# Shaping a minibinder against an Idiomarina pyridoxal phosphate homeostasis protein

The target was the pyridoxal phosphate homeostasis protein from Idiomarina, or possibly one domain of it. Its site consisted mostly of loops, with a few strand and helix positions, and mixed charged, polar and nonpolar side chains.

Target sequence: MTVAMTTKVAEKITNNLAEIRQQLQILSEESPHQQSVKLLAVSKKHSLEAIKAAIAAGQMHFGENYVQEAVAKITQLKEQTTDPVQWHFIGPVQSNKTKDIAQHFDWVQSVEREKIARRLNEQRPDDSQQLNLLLQVNIDDDDNKSGLAPEQVEALAEYVMNCPKLKLRGLMTILKAGTTEDEREKSFQQMYKLYQQLQQTYGEQIDTLSMGMSGDMRQAVLEGANMVRIGTAIFGERES

The starting design was a 75-residue minibinder with three helices: EDDDDDDGLSPAARFLRRFRRQALRRYRRSGGRDPRARRLLRALARFRRRARRGAVDPDDDEIDLWLAYYDFIDI

Co-folded model of the target and the binder:
């Protein structure tokens, strides 16, 4: 029974991944930007067994929001496989957790201020590959001042480019909930414009525009996203 | 309008409070079966109680709100 239940969960995850990848291939072919699209599997609050099932189906990029949970899964998985898994931290960065992030992750997509970038650079081990960074942009022009305003991107990007243990790869955004299709389209177009400007300044290393989730994946890809973040559609509802 | 009042909340907490009504609508539409909407509503209520006591830690309490919000929008 337990083995049969584990096999059914793995089969469901495999089928879900295949369906999503087929959708992304179709959208990539429709996109006027002719970009390939990478899938980020959002694995927060999912078991290591669910992650291993996704890895067996060929998924190598995983996103996590909770530092301690993620570190536990990352370290346990390293004991069990040599697959080239890439871990992305996509949650808000606490200043007192930057060491754990710098030591265990391959990407941080949620950098929005210089202090966090500085700590990540200082705390990245010397014998590790550069930590890949995306700058998180608050494209919705909200008065809460949370996130990087579009006009602040250039200054923070320049700072990161001078950090020897960090590698600037592009931009990320999380749109606020409840937006209309027209609002989302405008936001994605603005993000793509910022992304192109960053590429003009820093060249081909700027290769990642992380935007889009299950509900707006089509719009995001058609507007130039080349990494989408999918959780529940891969893994089902979370246990907790 | 009322959501823009200075009530001692940080900009991030004020932003996240604006999604309380959306979370409540989604929770009610589901017949109380939307665990992510429920979690965001609980996190907002907990933050408000801690703010009234003067017990808010910006690094911990605001992060808890952001995590609940990201869970709500499936990030």
């Amino acid at each position: 029974m337990t083995v049969a239940m584990t096999t059914k969960v793995a089969e469901k995850i495999t089928n879900n991944l295949a369906e999503i990848r087929q959708q992304l291939q179709i959208l990539s072919e429709e996109s006027p930007h002719q970009q390939s699209v990478k899938l980020l599997a959002v694995s927060k609050k999912h078991s290591l067994e669910a992650i291993k099932a996704a890895i067996a189906a060929g998924q190598m990029h995983f996103g996590e929001n909770y530092v301690q949970e993620a570190v536990a899964k990352i370290t346990q998985l390293k004991e069990q496989t040599t697959d080239p898994v890439q871990w992305h931290f996509i949650g808000p960065v606490q200043s007192n957790k930057t060491k754990d992030i710098a030591q265990h992750f391959d990407w941080v997509q949620s950098v929005e201020r210089e202090k966090i970038a500085r700590r990540l650079n200082e705390q990245r081990p010397d014998d590790s590959q550069q930590l890949n960074l995306l700058l998180q942009v608050n494209i919705d022009d909200d008065d809460n001042k949370s996130g990087l305003a579009p006009e602040q991107v250039e200054a923070l990007a320049e700072y990161v480019m001078n950090c020897p243990k960090l590698k600037l790869r592009g931009l990320m955004t999380i749109l606020k909930a409840g937006t209309t299709e027209d609002e989302r389209e405008k936001s994605f177009q603005q993000m793509y414009k910022l992304y192109q400007q960053l590429q003009q300044t820093y060249g081909e290393q700027i290769d990642t525009l992380s935007m889009g989730m299950s509900g707006d994946m089509r719009q995001a890809v058609l507007e130039g996203a080349n990494m989408v973040r999918i959780g529940t559609a891969i893994f089902g509802e979370r246990e907790s | 309008e009322d959501d823009d009042d200075d009530d001692g909340l940080s900009p991030a907490a004020r932003f996240l409070r604006r999604f309380r009504r959306q979370a409540l609508r989604r929770y009610r539409r589901s017949g109380g079966r939307d665990p992510r909407a429920r979690r965001l509503l609980r996190a907002l209520a907990r933050f408000r109680r801690r703010a009234r006591r003067g017990a808010v830690d910006p690094d911990d309490d605001e992060i808890d709100l952001w995590l609940a919000y990201y869970d709500f929008i499936d990030i």

Every structure and binding outcome here was computed, with no affinity measurements behind it. Each round mutated the parent sequence, meaning the best design up to that point, and was judged against it.

## Round 1: I73L

I73L was predicted to be harmless but brought no gain, so the parent sequence stayed. The mutation moved the branch point of a nonpolar side chain in helix 3. Neither design could be placed reliably on the target, leaving no contacts to compare.

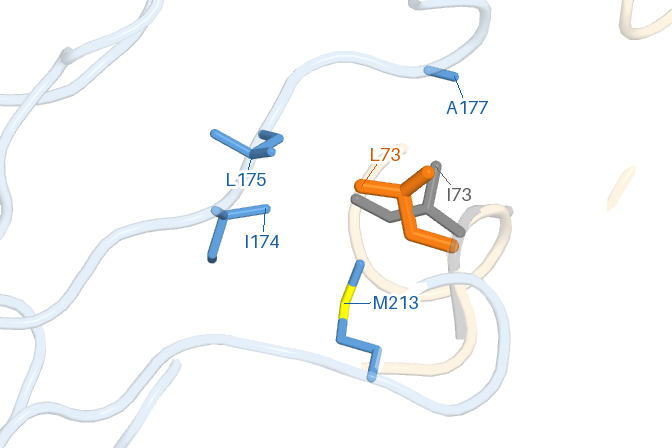
I73L near target I174, L175, A177 and M213, with the old side chain gray, the new one orange and target residues blue. Here and below, any dashes link polar atoms that lie close in one sampled model; the text follows the consensus of the predictions, so the two can differ.

## Round 2: D59E/I75V

With D59E/I75V the modelled interaction got stronger, and both mutations were kept. A credible binding arrangement now emerged. The binder's terminal V75 lay against target I174 and M213 and made backbone hydrogen bonds to target K44 and N65, while E59 in helix 3 grazed target Q94 and S95. Valine may have fitted the nonpolar patch better, or glutamate's extra reach may have helped; their contributions could not be separated.

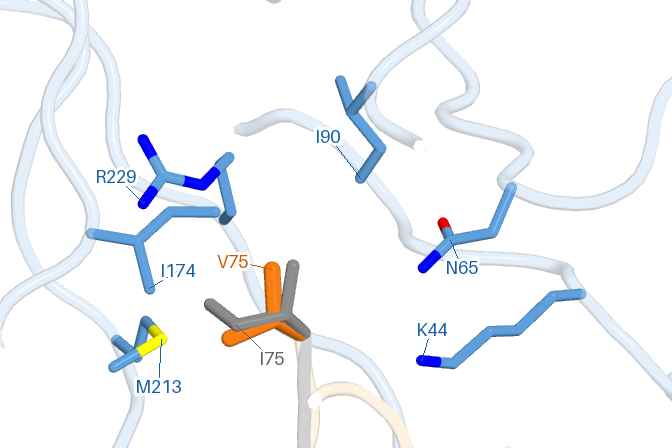
I75V among target K44, N65, I90, I174, M213 and R229.

## Round 3: W66Q

W66Q was computed to be unfavorable and was dropped. In the parent sequence, this helix 3 tryptophan rested against target K145 and S146; with glutamine, the binder's placement became uncertain. The broad indole ring probably offered a packing surface that a slim, polar side chain could not replace.

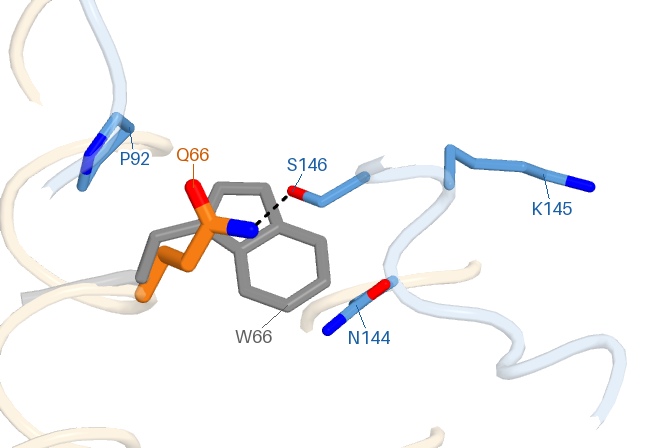
W66Q beside target P92, N144, K145 and S146.

## Round 4: Q22I/L67R

Q22I/L67R was predicted to be very damaging and was discarded. Binder Q22, in helix 1, had only brushed target A177 and G178, whereas L67, in helix 3, had nestled against target N65, Y66 and P92. The mutant had no dependable binding geometry. Forcing a long, charged arginine into the leucine's place seemed the likelier cause, although neither mutation was tested alone.

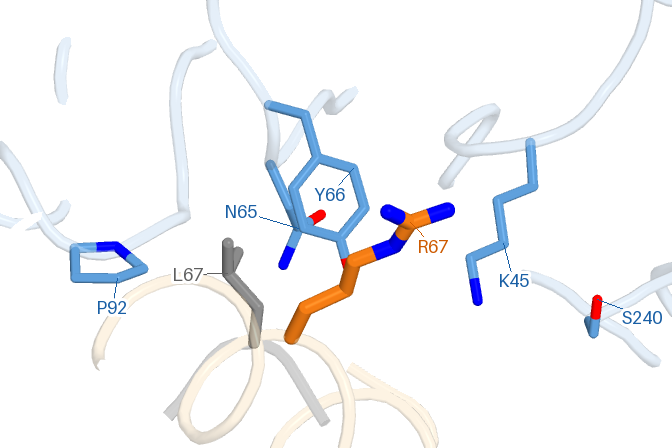
L67R with target K45, N65, Y66 and P92.

## Round 5: D71E

The modelled interaction got weaker with D71E, so aspartate stayed. From helix 3, D71 had formed salt bridges with target K44 and K45 and a hydrogen bond to target Y66. Glutamate kept the charge, yet the complex became poorly defined, suggesting that this polar cluster needed the carboxylate at aspartate's shorter reach.

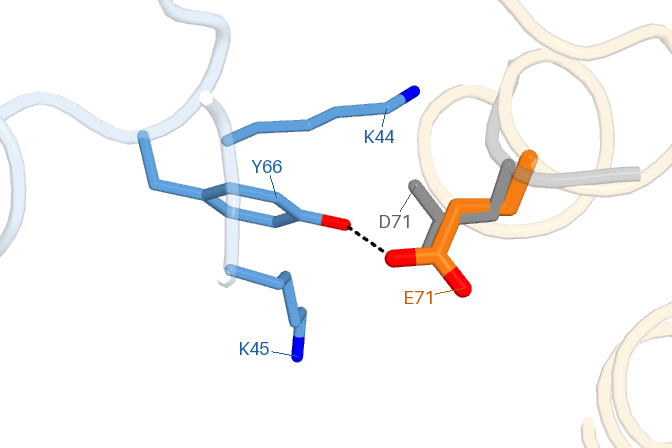
D71E beside target K44, K45 and Y66.

## Round 6: E1D

E1D was predicted to be tolerated, without benefit, and was not adopted. Neither acid at the binder's N-terminus held a lasting contact with the target. Contacts shifted elsewhere, with binder P11 moving from target N144 to K145, for example, but to no net effect.

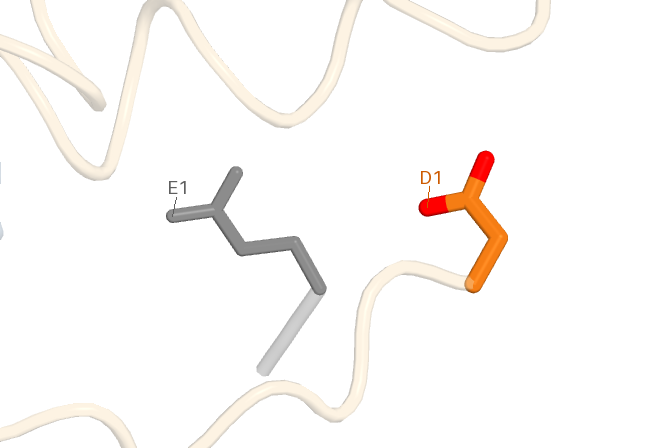
E1D, with the old binder laid onto the new pose and no target residue close enough to draw.

## Round 7: I73K

I73K was computed to be strongly unfavorable and was rejected. Binder I73 had lightly touched target I174, L175, A177 and M213, all nonpolar, and the lysine variant found no convincing position. A charge there would plausibly lose hydration without gaining a partner.

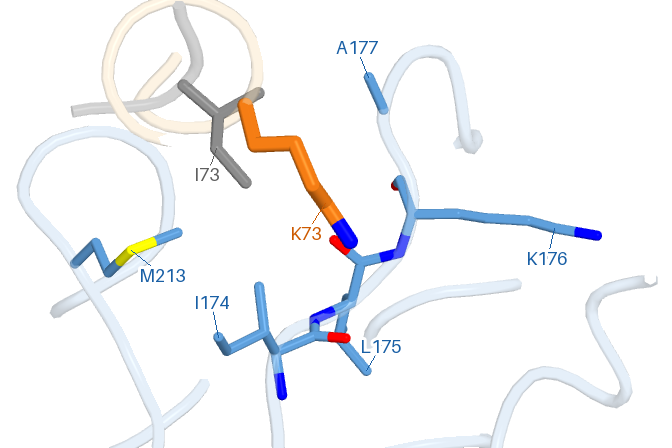
I73K among target I174, L175, K176, A177 and M213.

## Round 8: F15L/R18K

F15L/R18K was predicted to be helpful, and the pair entered the parent sequence. In helix 1, F15 had leaned on target D142, N144, K145 and K176, whereas L15 made no persistent contact. Binder position 18 switched its salt bridge from target D142 to D141.

Farther away, binder R39 gained a salt bridge to target E237, and binder E59 gained one to target R113 plus a hydrogen bond to S95. Binder P11, F19 and W66 lost some packing. The binder may have resettled toward better polar pairing, but neither mutation could claim that alone.

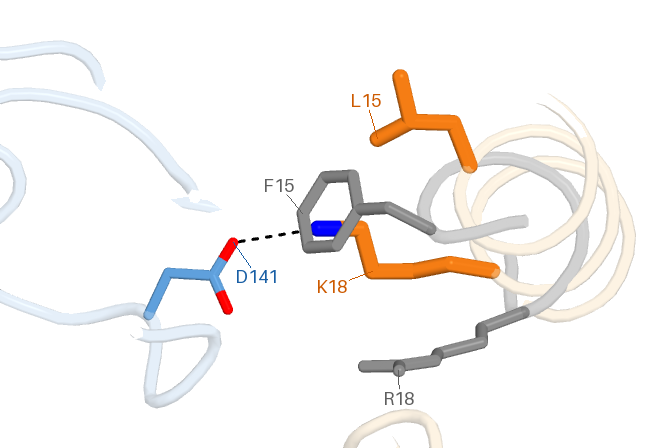
F15L/R18K with target D141, the old binder laid onto the new pose.

## Round 9: L15V/Q22L

L15V/Q22L made the modelled interaction much weaker and was dropped. Binder L15 had no regular target partner and Q22 only skimmed target A177, so the contacts did not explain why a reliable complex disappeared. Valine's lower helix propensity, or the loss of a polar group at position 22, might have unsettled helix 1.

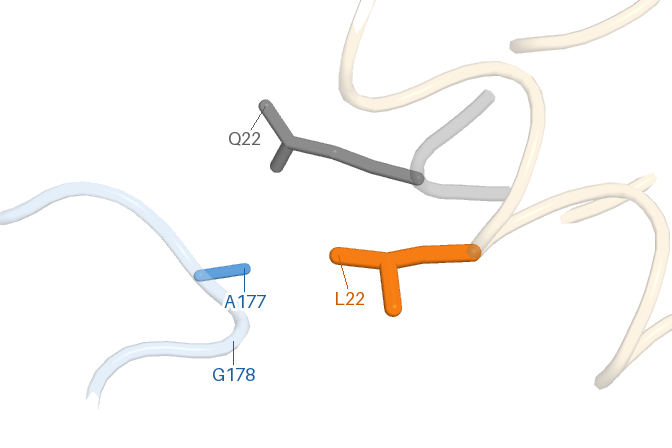
Q22L near target A177 and G178.

## Round 10: D60G

D60G was predicted to be advantageous and was carried forward. The aspartate, early in helix 3, had hydrogen-bonded to target Q94. Glycine scarcely reached that residue, but the binder's neighboring E59 now packed against it. Removing the side chain may have let this end of the helix sit better, outweighing the lost hydrogen bond.

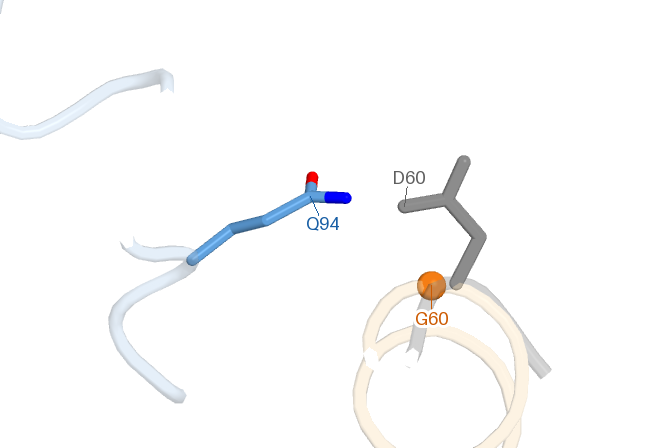
D60G beside target Q94.

## Round 11: R36I/E59Y

R36I/E59Y was predicted to be very harmful and was not kept. R36, in helix 2, had made a hydrogen bond to target T232 and a salt bridge to E237. Binder E59 had contacted target Q94, hydrogen-bonded to S95 and paired with R113. The mutant could not be positioned with confidence, perhaps because it lost both charge pairs, though the cost of each was unresolved.

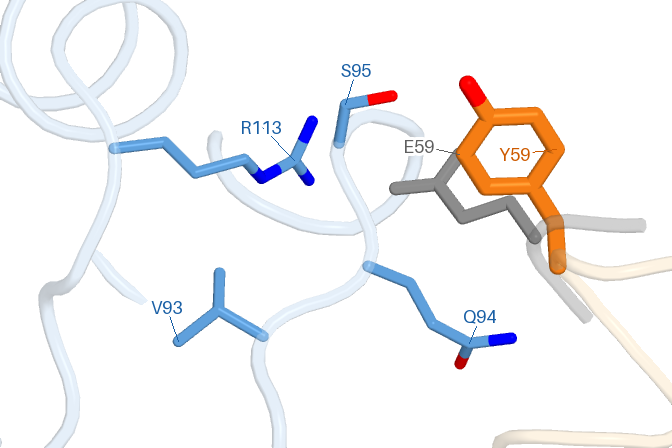
E59Y with target V93, Q94, S95 and R113.

## Round 12: I73L

On this parent sequence, I73L was computed to be favorable and was retained. Isoleucine had made only glancing contact with target I174, L175, A177 and M213. Leucine settled against A177, as did binder F72, so its shape apparently suited this nonpolar edge. The same mutation had been neutral in round 1, possibly because that design had no settled interface to refine.

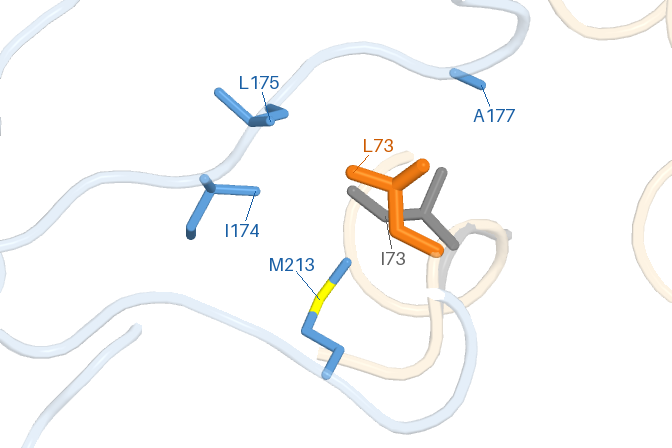
I73L with target I174, L175, A177 and M213.

## Round 13: I63A/W66Q

The modelled interaction got weaker with I63A/W66Q, and both helix 3 mutations were dropped. Binder A63 still met target P92 and Q94, as isoleucine had. Binder Q66 kept tryptophan's contact with target P92, adding packing against S146 and a hydrogen bond to N144.

However, binder Q22 and F72 lost their contacts with target A177, and binder Y70 lost its backbone hydrogen bond to target K44. The local gains seemed not to repay these losses. Round 3 made W66Q a suspect, without clearing I63A.

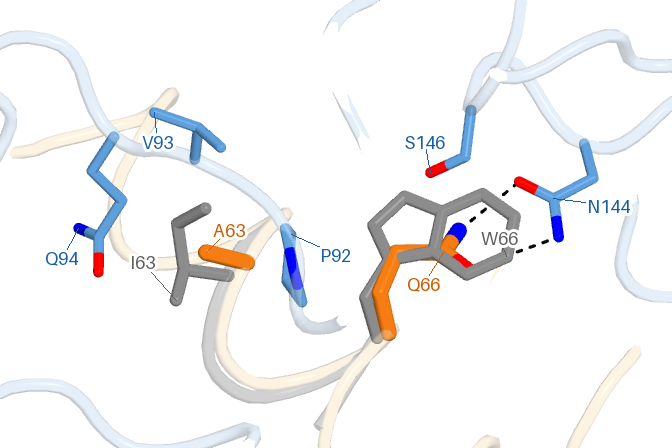
I63A/W66Q near target P92, Q94, N144 and S146.

## Round 14: R25S/D74L

R25S/D74L was computed to be highly unfavorable and was discarded. R25, in helix 1, had merely grazed target G178, while D74 in the binder's tail had hydrogen-bonded to both the backbone and side chain of target T232. No trustworthy complex remained. Leucine's side chain cannot make those bonds, so D74L was the more plausible culprit, though it was not isolated.

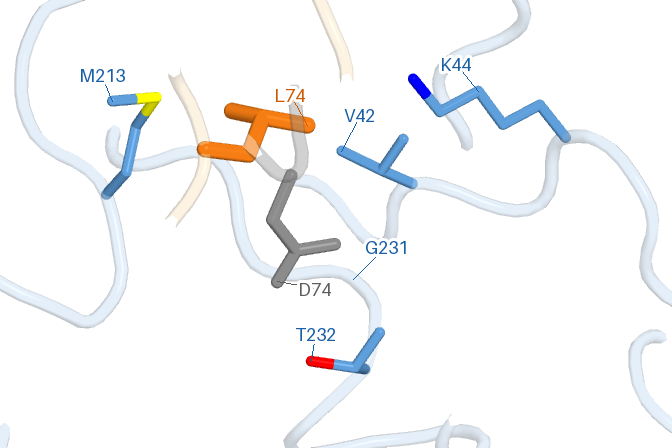
D74L near target V42, K44, M213, G231 and T232, the variant laid onto the earlier design's pose.

## Round 15: L44A/W66Q

L44A/W66Q was predicted to be harmful, leaving the parent sequence unchanged. Binder position 44, in helix 2, had no consistent target contact with either side chain. Binder Q66 again kept target P92 and hydrogen-bonded to N144, but binder Q22 and E59 lost their hydrogen bonds to the target backbone at A177 and S95. This fitted a preference for tryptophan, although L44A might also have loosened the binder's own fold.

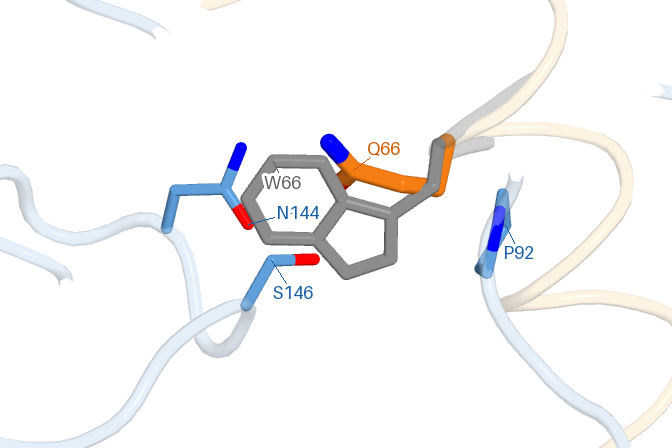
W66Q with target P92, N144 and S146.

## Round 16: D3M/R36A

D3M/R36A was predicted to be severely damaging and was rejected. Position 3, in the binder's N-terminal loop, held no stable contact before or after. Alanine at binder position 36 gave up the hydrogen bond to target T232 and the salt bridge to E237, and binder E59 and F72 also lost packing. Together with round 11, this pointed to R36 as an anchor, although both rounds included a second mutation.

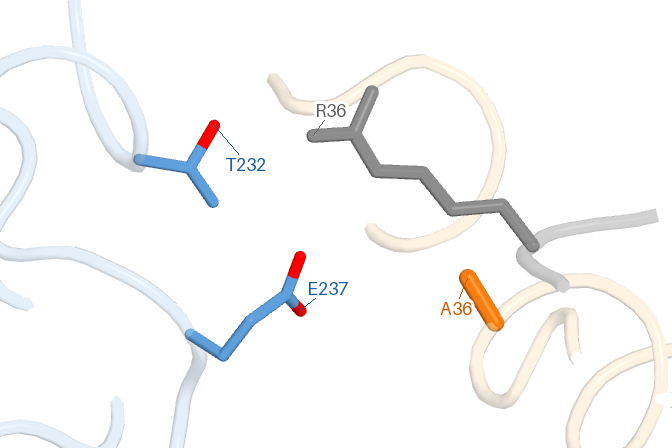
R36A beside target T232 and E237.

## Round 17: L67P/Y69F

With L67P/Y69F the modelled interaction got far weaker, and neither mutation was kept. Binder L67 had sat against target N65, Y66 and P92, and binder Y69 had hydrogen-bonded to the backbone of target A177. The mutant's binding mode was unresolved. Proline probably distorted helix 3, and phenylalanine lacked the hydroxyl for that bond; either could have contributed.

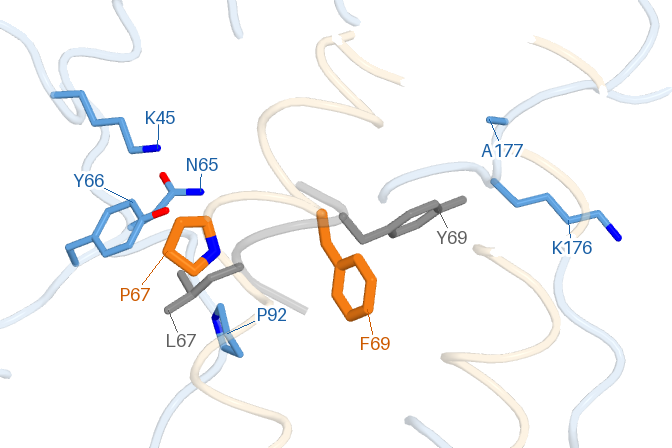
L67P/Y69F near target N65, Y66, P92 and A177, the variant laid onto the earlier design's pose.

## Round 18: R25Q/Y70Q

R25Q/Y70Q was computed to be very unfavorable and was dropped. Binder position 25 lost only a faint contact with target G178. Y70, in helix 3, had lain against target G91, P92 and I174 and hydrogen-bonded to Q136. Glutamine kept the backbone hydrogen bond to target K44 and found N65, but lost the ring's packing and the bond to Q136. Those losses seemed the likelier explanation, though R25Q could not be excluded.

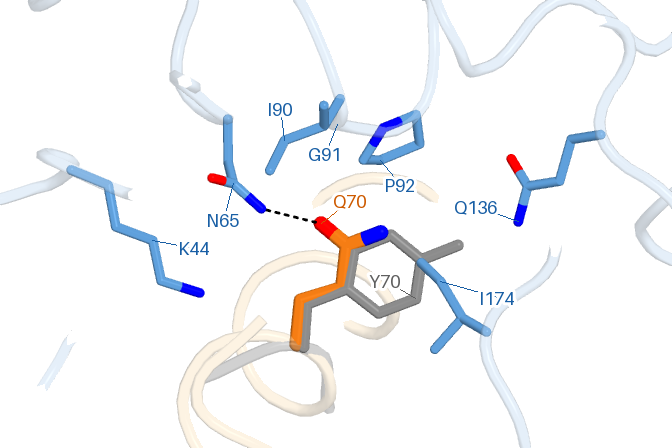
Y70Q among target K44, N65, G91, P92, Q136 and I174.

## The final design: F15L/R18K/D59E/D60G/I73L/I75V

The best design came from round 12. It was predicted to bind far better than the start, with a confidently modelled interface.

Final sequence: EDDDDDDGLSPAARLLRKFRRQALRRYRRSGGRDPRARRLLRALARFRRRARRGAVDPEGDEIDLWLAYYDFLDV

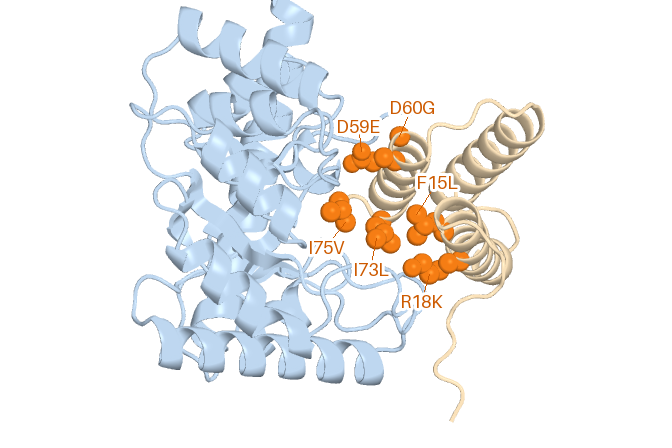
The whole final complex, with the target pale blue, the binder pale orange and side chains that differ from the start as orange spheres.

## What this target wants from a binder

The predictions favored an interface carried by helix 3 and the tail after it. Binder I63, W66, L67 and Y70 gathered around target P92, with aromatic rings apparently preferred at 66 and 70 and leucine at 67. Nonpolar side chains suited the patch formed by target I174, A177 and M213: leucine did best of those tried at binder position 73, accompanied by F72 and V75.

Around that core, the favored designs matched the target's polar groups. Binder position 71 preferred a short aspartate facing target K44 and K45. Binder E59 paired with target R113, and binder D74 hydrogen-bonded to target T232. Basic side chains met the acidic loops, with binder K18 at target D141 and D143, and binder R36 and R39 at target E237. Binder Q22 and Y69 supplied hydrogen bonds to the backbone of target A177, and glycine outperformed aspartate at binder position 60. Only positions 60, 66, 71 and 73 had their preferences isolated by single mutations; the rest were inferred from paired mutations or contacts.

The predictions argued against lysine at binder position 73, a longer acid at 71 and glutamine at 66, even where it gained a hydrogen bond. Less directly, they disfavored arginine or proline at 67, removing the ring at 70, and replacing the charged side chains at 36, 59 or 74 with uncharged ones.